The target is a bacterial CoA-binding domain-containing protein.

Target sequence: MVENMKAKFNAPDLKFFIQKFLPGGRELIAGVSAKKDLGHLIMFGIGGIYVEVLKDVVFKIAPVTEVEANEMLTNIKTAKLLDGVRGEKGIDKASVIEIIQRLSQLVCDLPMIQEMDLNPIMAFEDKAFVVDARIKI

Starting binder sequence: MSISDEEKEELVERYFKKALEEFEEGEKTGDPEGMIKALGAIAAAYLNSPEEAKELLEELLKRIRAALFA

Backbone model:
Amino acid sequence: MVENMKAKFNAPDLKFFIQKFLPGGRELIAGVSAKKDLGHLIMFGIGGIYVEVLKDVVFKIAPVTEVEANEMLTNIKTAKLLDGVRGEKGIDKASVIEIIQRLSQLVCDLPMIQEMDLNPIMAFEDKAFVVDARIKI
Amino acid sequence: MSISDEEKEELVERYFKKALEEFEEGEKTGDPEGMIKALGAIAAAYLNSPEEAKELLEELLKRIRAALFA
Repeated sequence: MVENMKAKFNAPDLKFFIQKFLPGGRELIAGVSAKKDLGHLIMFGIGGIYVEVLKDVVFKIAPVTEVEANEMLTNIKTAKLLDGVRGEKGIDKASVIEIIQRLSQLVCDLPMIQEMDLNPIMAFEDKAFVVDARIKI
Repeated sequence: MSISDEEKEELVERYFKKALEEFEEGEKTGDPEGMIKALGAIAAAYLNSPEEAKELLEELLKRIRAALFA
């Protein structure tokens, strides 16, 4: 499929830097799907086997409030992984909540977006950021 | 461990500059594929930006929307 309506944004230097020098981060995933009659469905989960094998994801309909974004982080079955385990500090949930809210605002402002895939969002103890964003219109 | 605020800002500026270059090239050539590529870069910059850059990026997103779907 050659979708000339897809947009890809990739930060290869950042991705390799994170893998090499910042091993303590948590890989998260967020996504968007346009649903006829409902608007945009926003998805959140922890990357890797938690999404792919365990299907441990939650959904909300855009627009998403701060409270609803926080619920997305707490309602995945493996939410305790975000709080840190075995002496590790947890991730900066406020930064992730902000990314989810900005994703919500983005699709409300650009309703022609059919799909988005934020994979990964890298979350650390004091910040989070989107490494790769793919958009289908 | 974390990425410094300076490194994150530098990355956002790089992707913002890249997005502007791709958008302007698409406008000049009339190539919608270039403007769509720019949309991804601007969306990532917007999602990562500090609060003070948010309004500028929203305006650029509106400009890209208008160009793509006018």

All structures and changes in binding described here are predicted by computation, and none has been measured.

## Variant 1

The binder receives Ile3Phe + Leu39Met + Ala43Tyr. Ile3 rests on target Ile18, Leu22 and Phe129, Leu39 lies against target Leu110, Ile135 and Ile137, and Ala43 grazes target Leu106, Met116 and Ile135.

The predicted outcome is a loss of binding, and the starting design remains the parent sequence. The variant cannot be placed reliably on the target. Tyrosine may be too large for position 43, though any of the changes could be responsible.

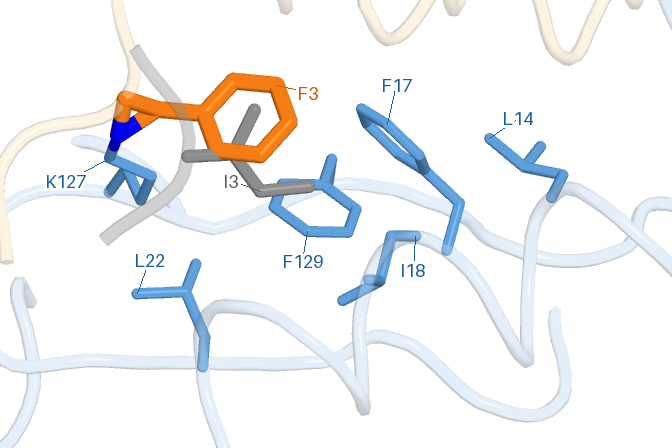
Ile3Phe, with the old side chain gray, the new one orange, and target residues including Ile18, Leu22 and Phe129 blue. Each close-up shows one of several predicted models, with close polar atoms joined by dashes; the text counts only contacts that most of the models share.

## Variant 2

In Gly40Trp + Leu47Glu + Asn48Met, Gly40 initially skims target Ala7, Ala133 and Ile135. Leu47 nestles among target Arg102, Leu103, Leu118 and Val130, while Asn48 touches target Phe129 and hydrogen-bonds to the neighboring Val130 backbone.

These changes are expected to weaken binding and are discarded. No dependable complex emerges. Each carries a plausible cost: added bulk at 40, a charge among hydrocarbon side chains at 47, and a lost hydrogen bond at 48.

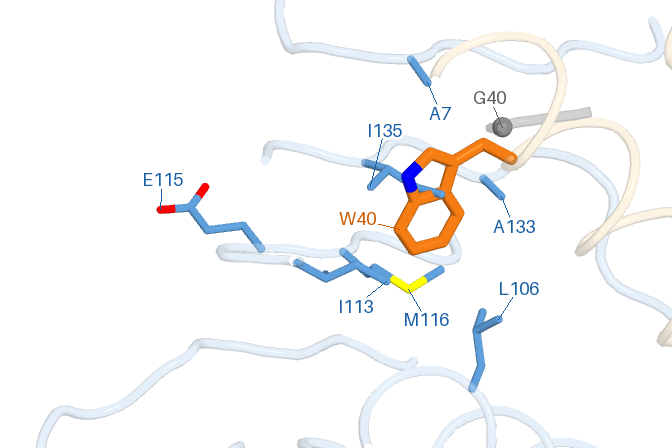
Gly40Trp laid onto the parent's pose, near target Ala7, Ala133 and Ile135.

## Variant 3

Gly40Phe + Phe69Leu replaces the same glycine and a phenylalanine that rests on target Met112.

With both in place, predicted binding falls, and the parent sequence stays. The binder's placement is again uncertain. Two setbacks involving rings at 40 suggest limited room there, although neither tests that position alone.

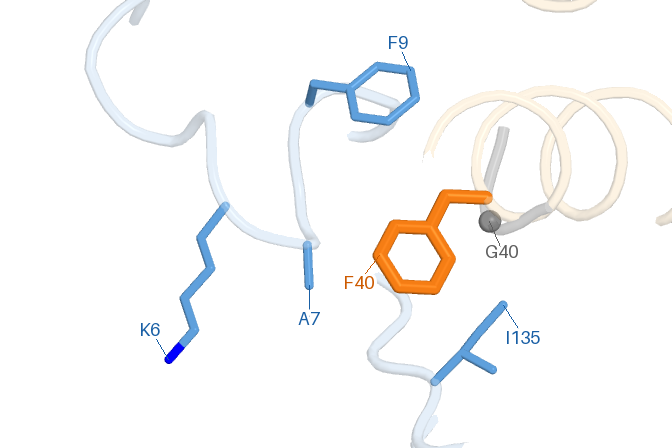
Gly40Phe beside target Ala7, Phe9 and Ile135.

## Variant 4

The changes are Asp5Glu + Ile36Trp. Asp5 forms a salt bridge with target Lys127, and Ile36 contacts target Met5 and Ile137.

Binding is predicted to improve, and this becomes the parent sequence. Glu5 has no lasting partner, while Trp36 lies on target Ile137. The binder shifts, losing hydrogen bonds to target Lys127 and Ala128, but its Lys54 now pairs with target Asp109, and its Leu11 and Leu57 reach target Phe17 and Leu106, respectively. The benefit may come from this new seating as a whole.

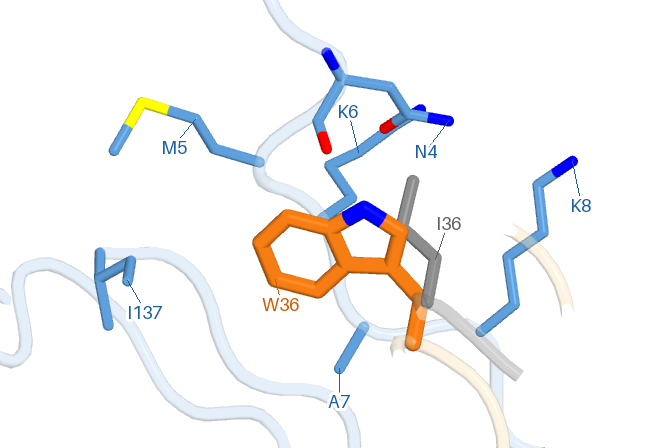
Ile36Trp near target Met5 and Ile137, with the old binder laid onto the new pose.

## Variant 5

Lys8Tyr + Leu47Tyr + Leu57Phe introduces aromatic rings. Lys8 leans on target Phe129, Leu47 fills the pocket around target Leu103, Leu118 and Val130, and Leu57 touches target Leu106.

Modelled binding deteriorates sharply, so the changes are dropped. No convincing pose is found. A pocket that fits leucine may be unable to take a longer, rigid ring with a polar tip.

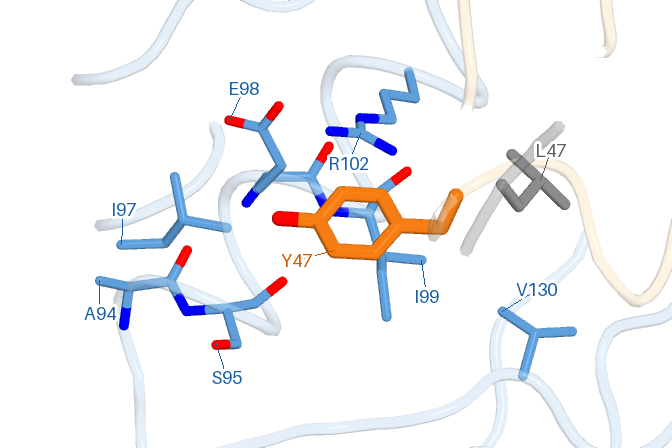
Leu47Tyr laid onto the parent's pose, near target Glu98, Ile99, Arg102 and Val130.

## Variant 6

The binder is altered by Met1Asn + Lys37Arg + Leu39Val. Met1 brushes target Phe21 and Leu22, Lys37 has no regular partner, and Leu39 contacts target Ile135.

Its predicted grip loosens, and the parent sequence is kept. Without a reliable pose the cause is unclear, although valine has less reach than leucine and is less comfortable in a helix.

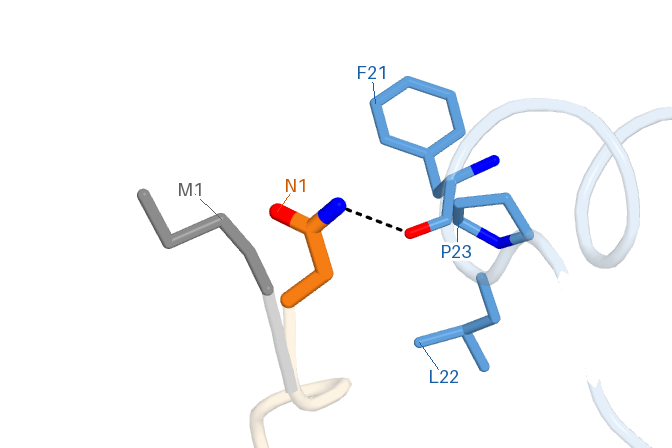
Met1Asn beside target Phe21, Leu22 and Pro23.

## Variant 7

In Lys37Ile + Ala43Val + Pro50Ala, only Ala43 starts in steady reach of the target, lightly touching its Met116 and Ala133.

The outcome is a predicted gain in binding, and all the changes are carried forward. Val43 fits against target Met116, Ala133 and Ile135. Ile37 makes no steady contact, and Ala50 just reaches target Arg102. Valine probably fills a small hydrophobic gap that the tyrosine of variant 1 would overfill, though its contribution is not isolated.

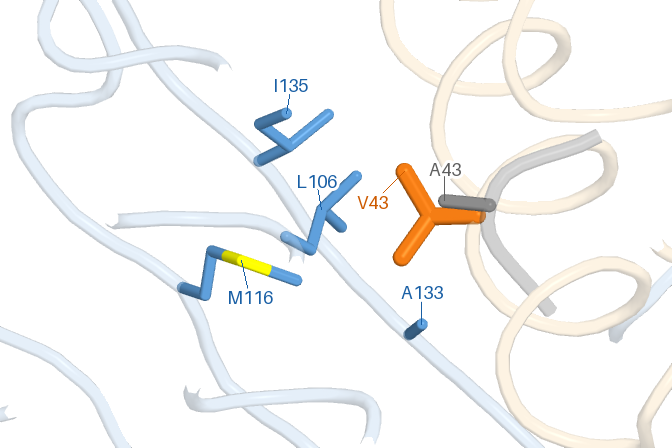
Ala43Val among target Leu106, Met116, Ala133 and Ile135.

## Variant 8

The changes are Leu11Phe + Leu39Glu + Glu58Met. Leu11 now lacks a steady contact, Leu39 grazes target Ile135, and Glu58 lies on target Leu110.

This set is expected to weaken binding greatly and is set aside. In a shifted pose, Phe11 meets target Ile18 and Phe129, Glu39 meets target Ala7, and Met58 meets target Leu106 and Asp109. Binder Trp36 loses its hold on target Ile135, Lys136 and Ile137. A charge at 39 may drive the binder off this largely nonpolar strand.

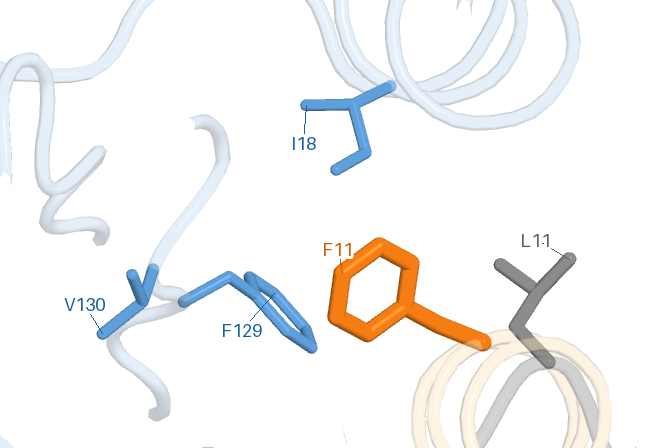
Leu11Phe near target Ile18, Phe129 and Val130, with the old binder laid onto the new pose.

## Variant 9

Tyr15Gln + Leu61Ile replaces a ring lying on target Phe9 and Asn10 and a leucine touching target Ile137.

With these in place, predicted binding stays about level, and the parent sequence is retained. Gln15 only brushes target Asn10, whereas Ile61 reaches both Met112 and Ile137 of the target. A loss and a gain may cancel, or both positions may be tolerant.

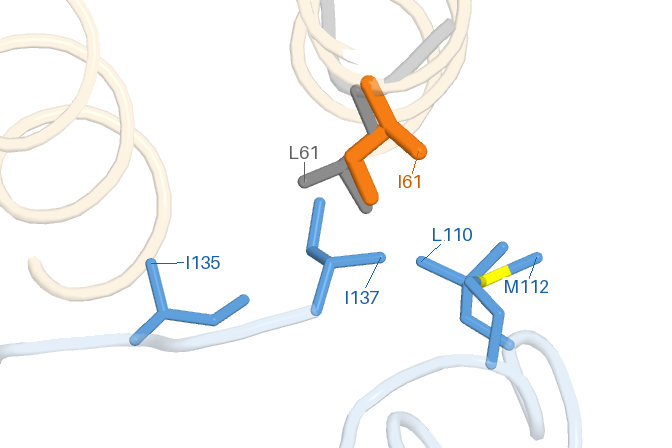
Leu61Ile near target Leu110, Met112, Ile135 and Ile137.

## Variant 10

In Glu6Arg + Ser49Glu + Glu51Asp, Glu6 has no steady partner beforehand, Ser49 skims target Glu98 and Arg102, and Glu51 pairs with that arginine.

Predicted binding improves, giving a new parent sequence. The pose shifts, Arg6 remains unengaged, and Asp51 preserves the salt bridge. Glu49 lies along target Arg102 and pairs with target Lys127. These positive neighbors probably outweigh repulsion from nearby target Glu98.

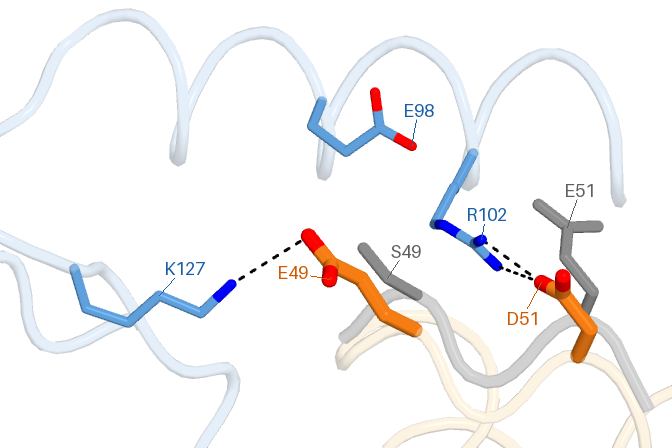
Ser49Glu and Glu51Asp with target Glu98, Arg102 and Lys127.

## Variant 11

The changes are Ser4Pro + Glu22Asp + Tyr46Phe. Neither Ser4 nor Glu22 holds the target. Tyr46 rests on target Arg102 and Leu106, and its backbone hydrogen-bonds to the arginine.

Modelled binding remains comparable, so the parent sequence stands. Although the pose moves, Pro4 and Asp22 find no lasting partners, and Phe46 keeps the tyrosine's contacts. The hydroxyl therefore appears dispensable.

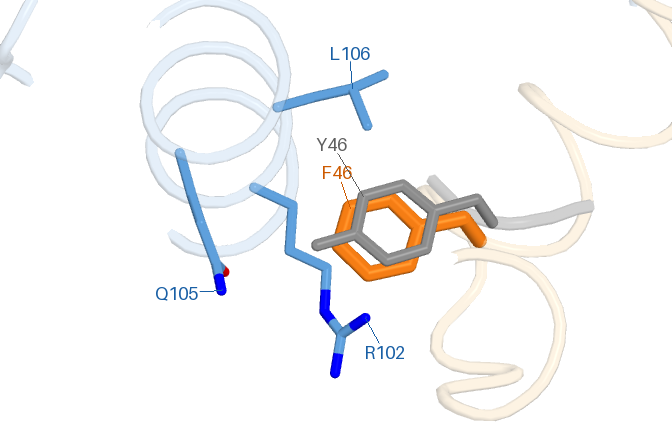
Tyr46Phe beside target Arg102, Gln105 and Leu106.

## Variant 12

The binder is altered by Ser4Pro + Leu11Phe + Glu58Arg. Ser4 and Leu11 have no steady contacts, and Glu58 touches target Leu110.

Its predicted grip tightens, and this becomes the parent sequence. Arg58 keeps the contact with target Leu110. The binder resettles, with Phe11 on target Asp13, Leu14 and Phe17, and with Ile3, Pro4 and Glu7 on target Phe21. Broader coverage of this hydrophobic helix face is the likely benefit. Pro4 and Phe11 appeared in variants 11 and 8 without an overall gain, so their value seems to depend on the accompanying changes and pose.

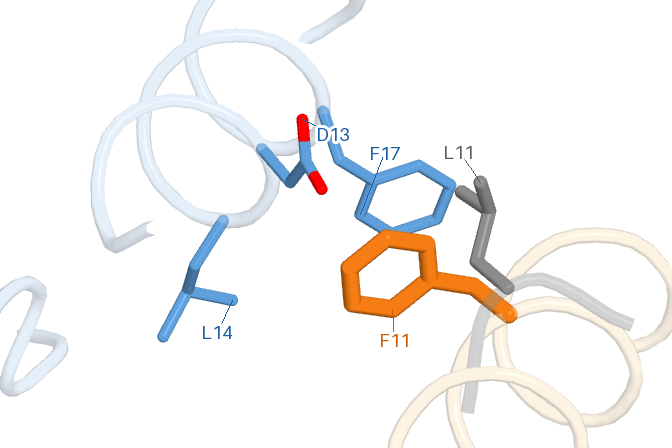
Leu11Phe with target Asp13, Leu14 and Phe17.

## Variant 13

In Glu22Tyr + Glu33Asp + Leu47Glu, both original glutamates graze target Lys8, and Glu22 also brushes target Phe9. Leu47 still occupies its pocket by target Leu103, Leu118 and Val130.

The predicted outcome is a large loss of binding, and the variant is discarded. As in variant 2, which shares Leu47Glu, no reliable complex forms. Burying a carboxylate here is probably costly, even with target Arg102 nearby.

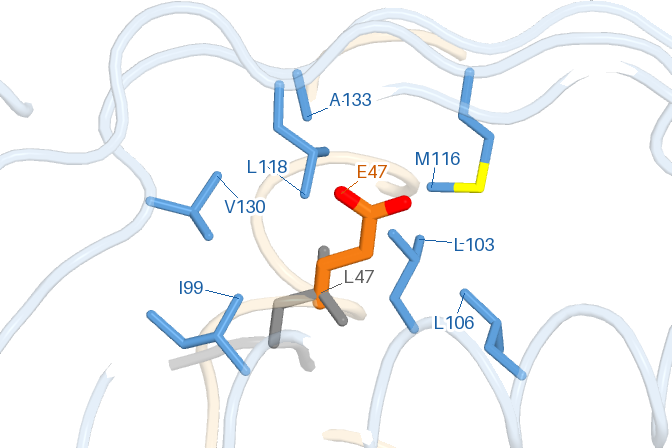
Leu47Glu laid onto the parent's pose, near target Leu103, Leu118 and Val130.

## Variant 14

The changes are Glu25Gln + Leu39Ile + Tyr46Met. Glu25 has no regular partner, Leu39 skims target Ile135, and Tyr46 covers target Arg102 and Leu106.

They are expected to weaken binding markedly and are not kept. Gln25 and Ile39 behave like their predecessors, but Met46 retains only target Leu106, losing both the packing and the hydrogen bond with Arg102. Binder Ile3 and Pro4 also lose contacts. A flexible chain may support the arginine less well than a flat ring.

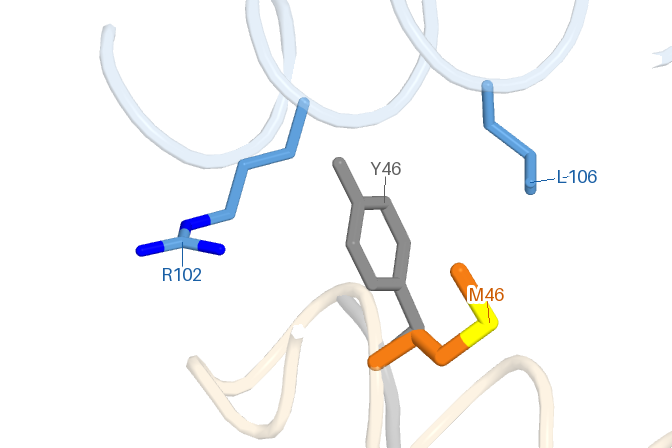
Tyr46Met beside target Arg102 and Leu106.

## Variant 15

In Ile37Leu + Tyr46Gln + Glu49Asp, Ile37 initially brushes target Lys8 and Phe9, Tyr46 rests on target Arg102 and Leu106, and Glu49 pairs with target Lys127.

With these in place, predicted binding falls steeply, and the parent sequence stays. Leu37 drifts out of contact, and Gln46 only grazes the tyrosine's partners. The shorter Asp49 pairs with target Arg102 instead of Lys127, still close to target Glu98. Together with variants 11 and 14, this points to the value of a ring at 46.

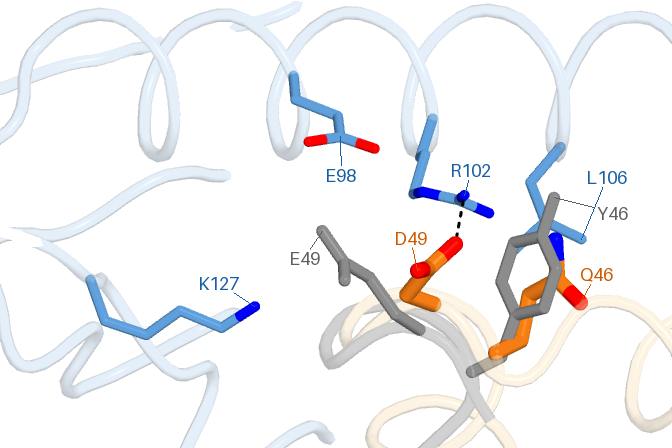
Glu49Asp and Tyr46Gln with target Glu98, Arg102, Leu106 and Lys127.

## Variant 16

Glu33Leu + Leu39Ile + Ala44Gly alters light contacts: Glu33 with target Lys8, Leu39 with target Ile135, and Ala44 with target Leu14, Val130 and Ala133.

Predicted binding is much weaker than that of the parent sequence, which is retained. Leu33 and Ile39 keep their slight contacts, while Gly44 skims only target Ala133. Binder Pro4 and Glu7 slip off target Phe21, and binder Tyr15 leaves target Phe9. The small local differences hardly explain this, although glycine and isoleucine may unsettle the binder's helix.

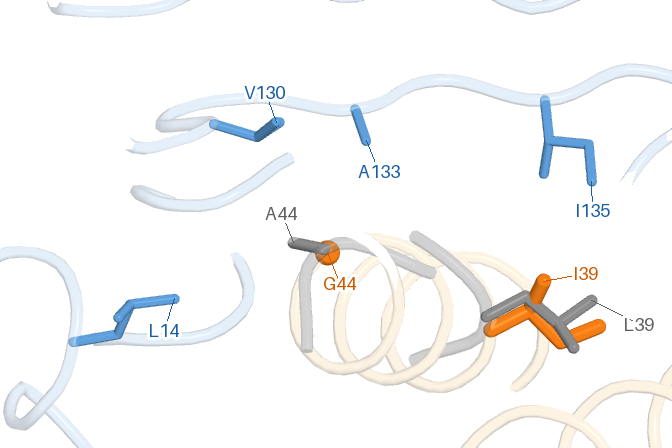
Ala44Gly and Leu39Ile near target Leu14, Val130, Ala133 and Ile135.

## The final design

The best design is variant 12, which includes the changes from variants 4, 7 and 10. It has a confidently modelled interface and is predicted to bind far better than the starting design.

Final binder sequence: MSIPEREKEEFVERYFKKALEEFEEGEKTGDPEGMWIALGAIVAAYLNEADEAKELLRELLKRIRAALFA

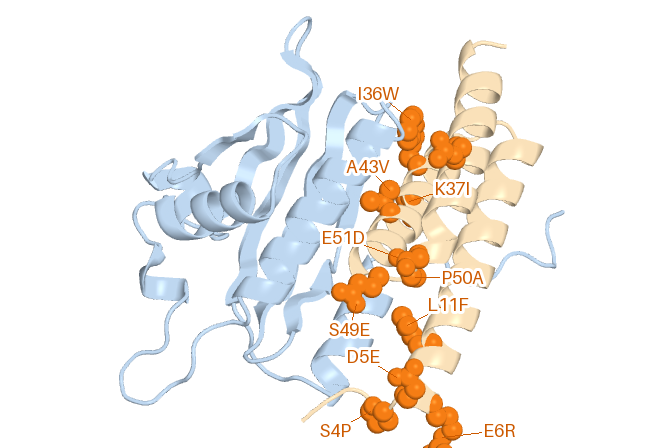
The final complex, with the target pale blue, the binder pale orange, and side chains that differ from the start as orange spheres.

## What this target wants

The predictions favor a closely fitted hydrophobic center, though changes were always made in groups and individual preferences are inferred. The binder's middle helix supplies leucine at 47 for target Leu103, Leu118 and Val130, valine at 43 for target Met116, Ala133 and Ile135, and an aromatic ring at 46 for target Arg102 and Leu106. Binder Asn48 adds a hydrogen bond to the backbone of target Val130.

Around this center, the models favor nonpolar coverage: binder Trp36 on target Ile135 to Ile137, binder Ile3, Pro4 and Phe11 on the surface around target Leu14, Phe17 and Phe21, and binder Leu57 on target Leu106 and Leu110. Complementary charges line the rim, with binder Glu7, Glu49, Asp51 and Lys54 pairing with target Lys20, Lys127, Arg102 and Asp109, respectively.

The predictions argue against rings at binder positions 40, 43 and 47, a negative charge at 47, removing the ring at 46, and possibly glycine at 44. They also favor keeping Leu39, since every variant that replaces it is predicted to bind less well.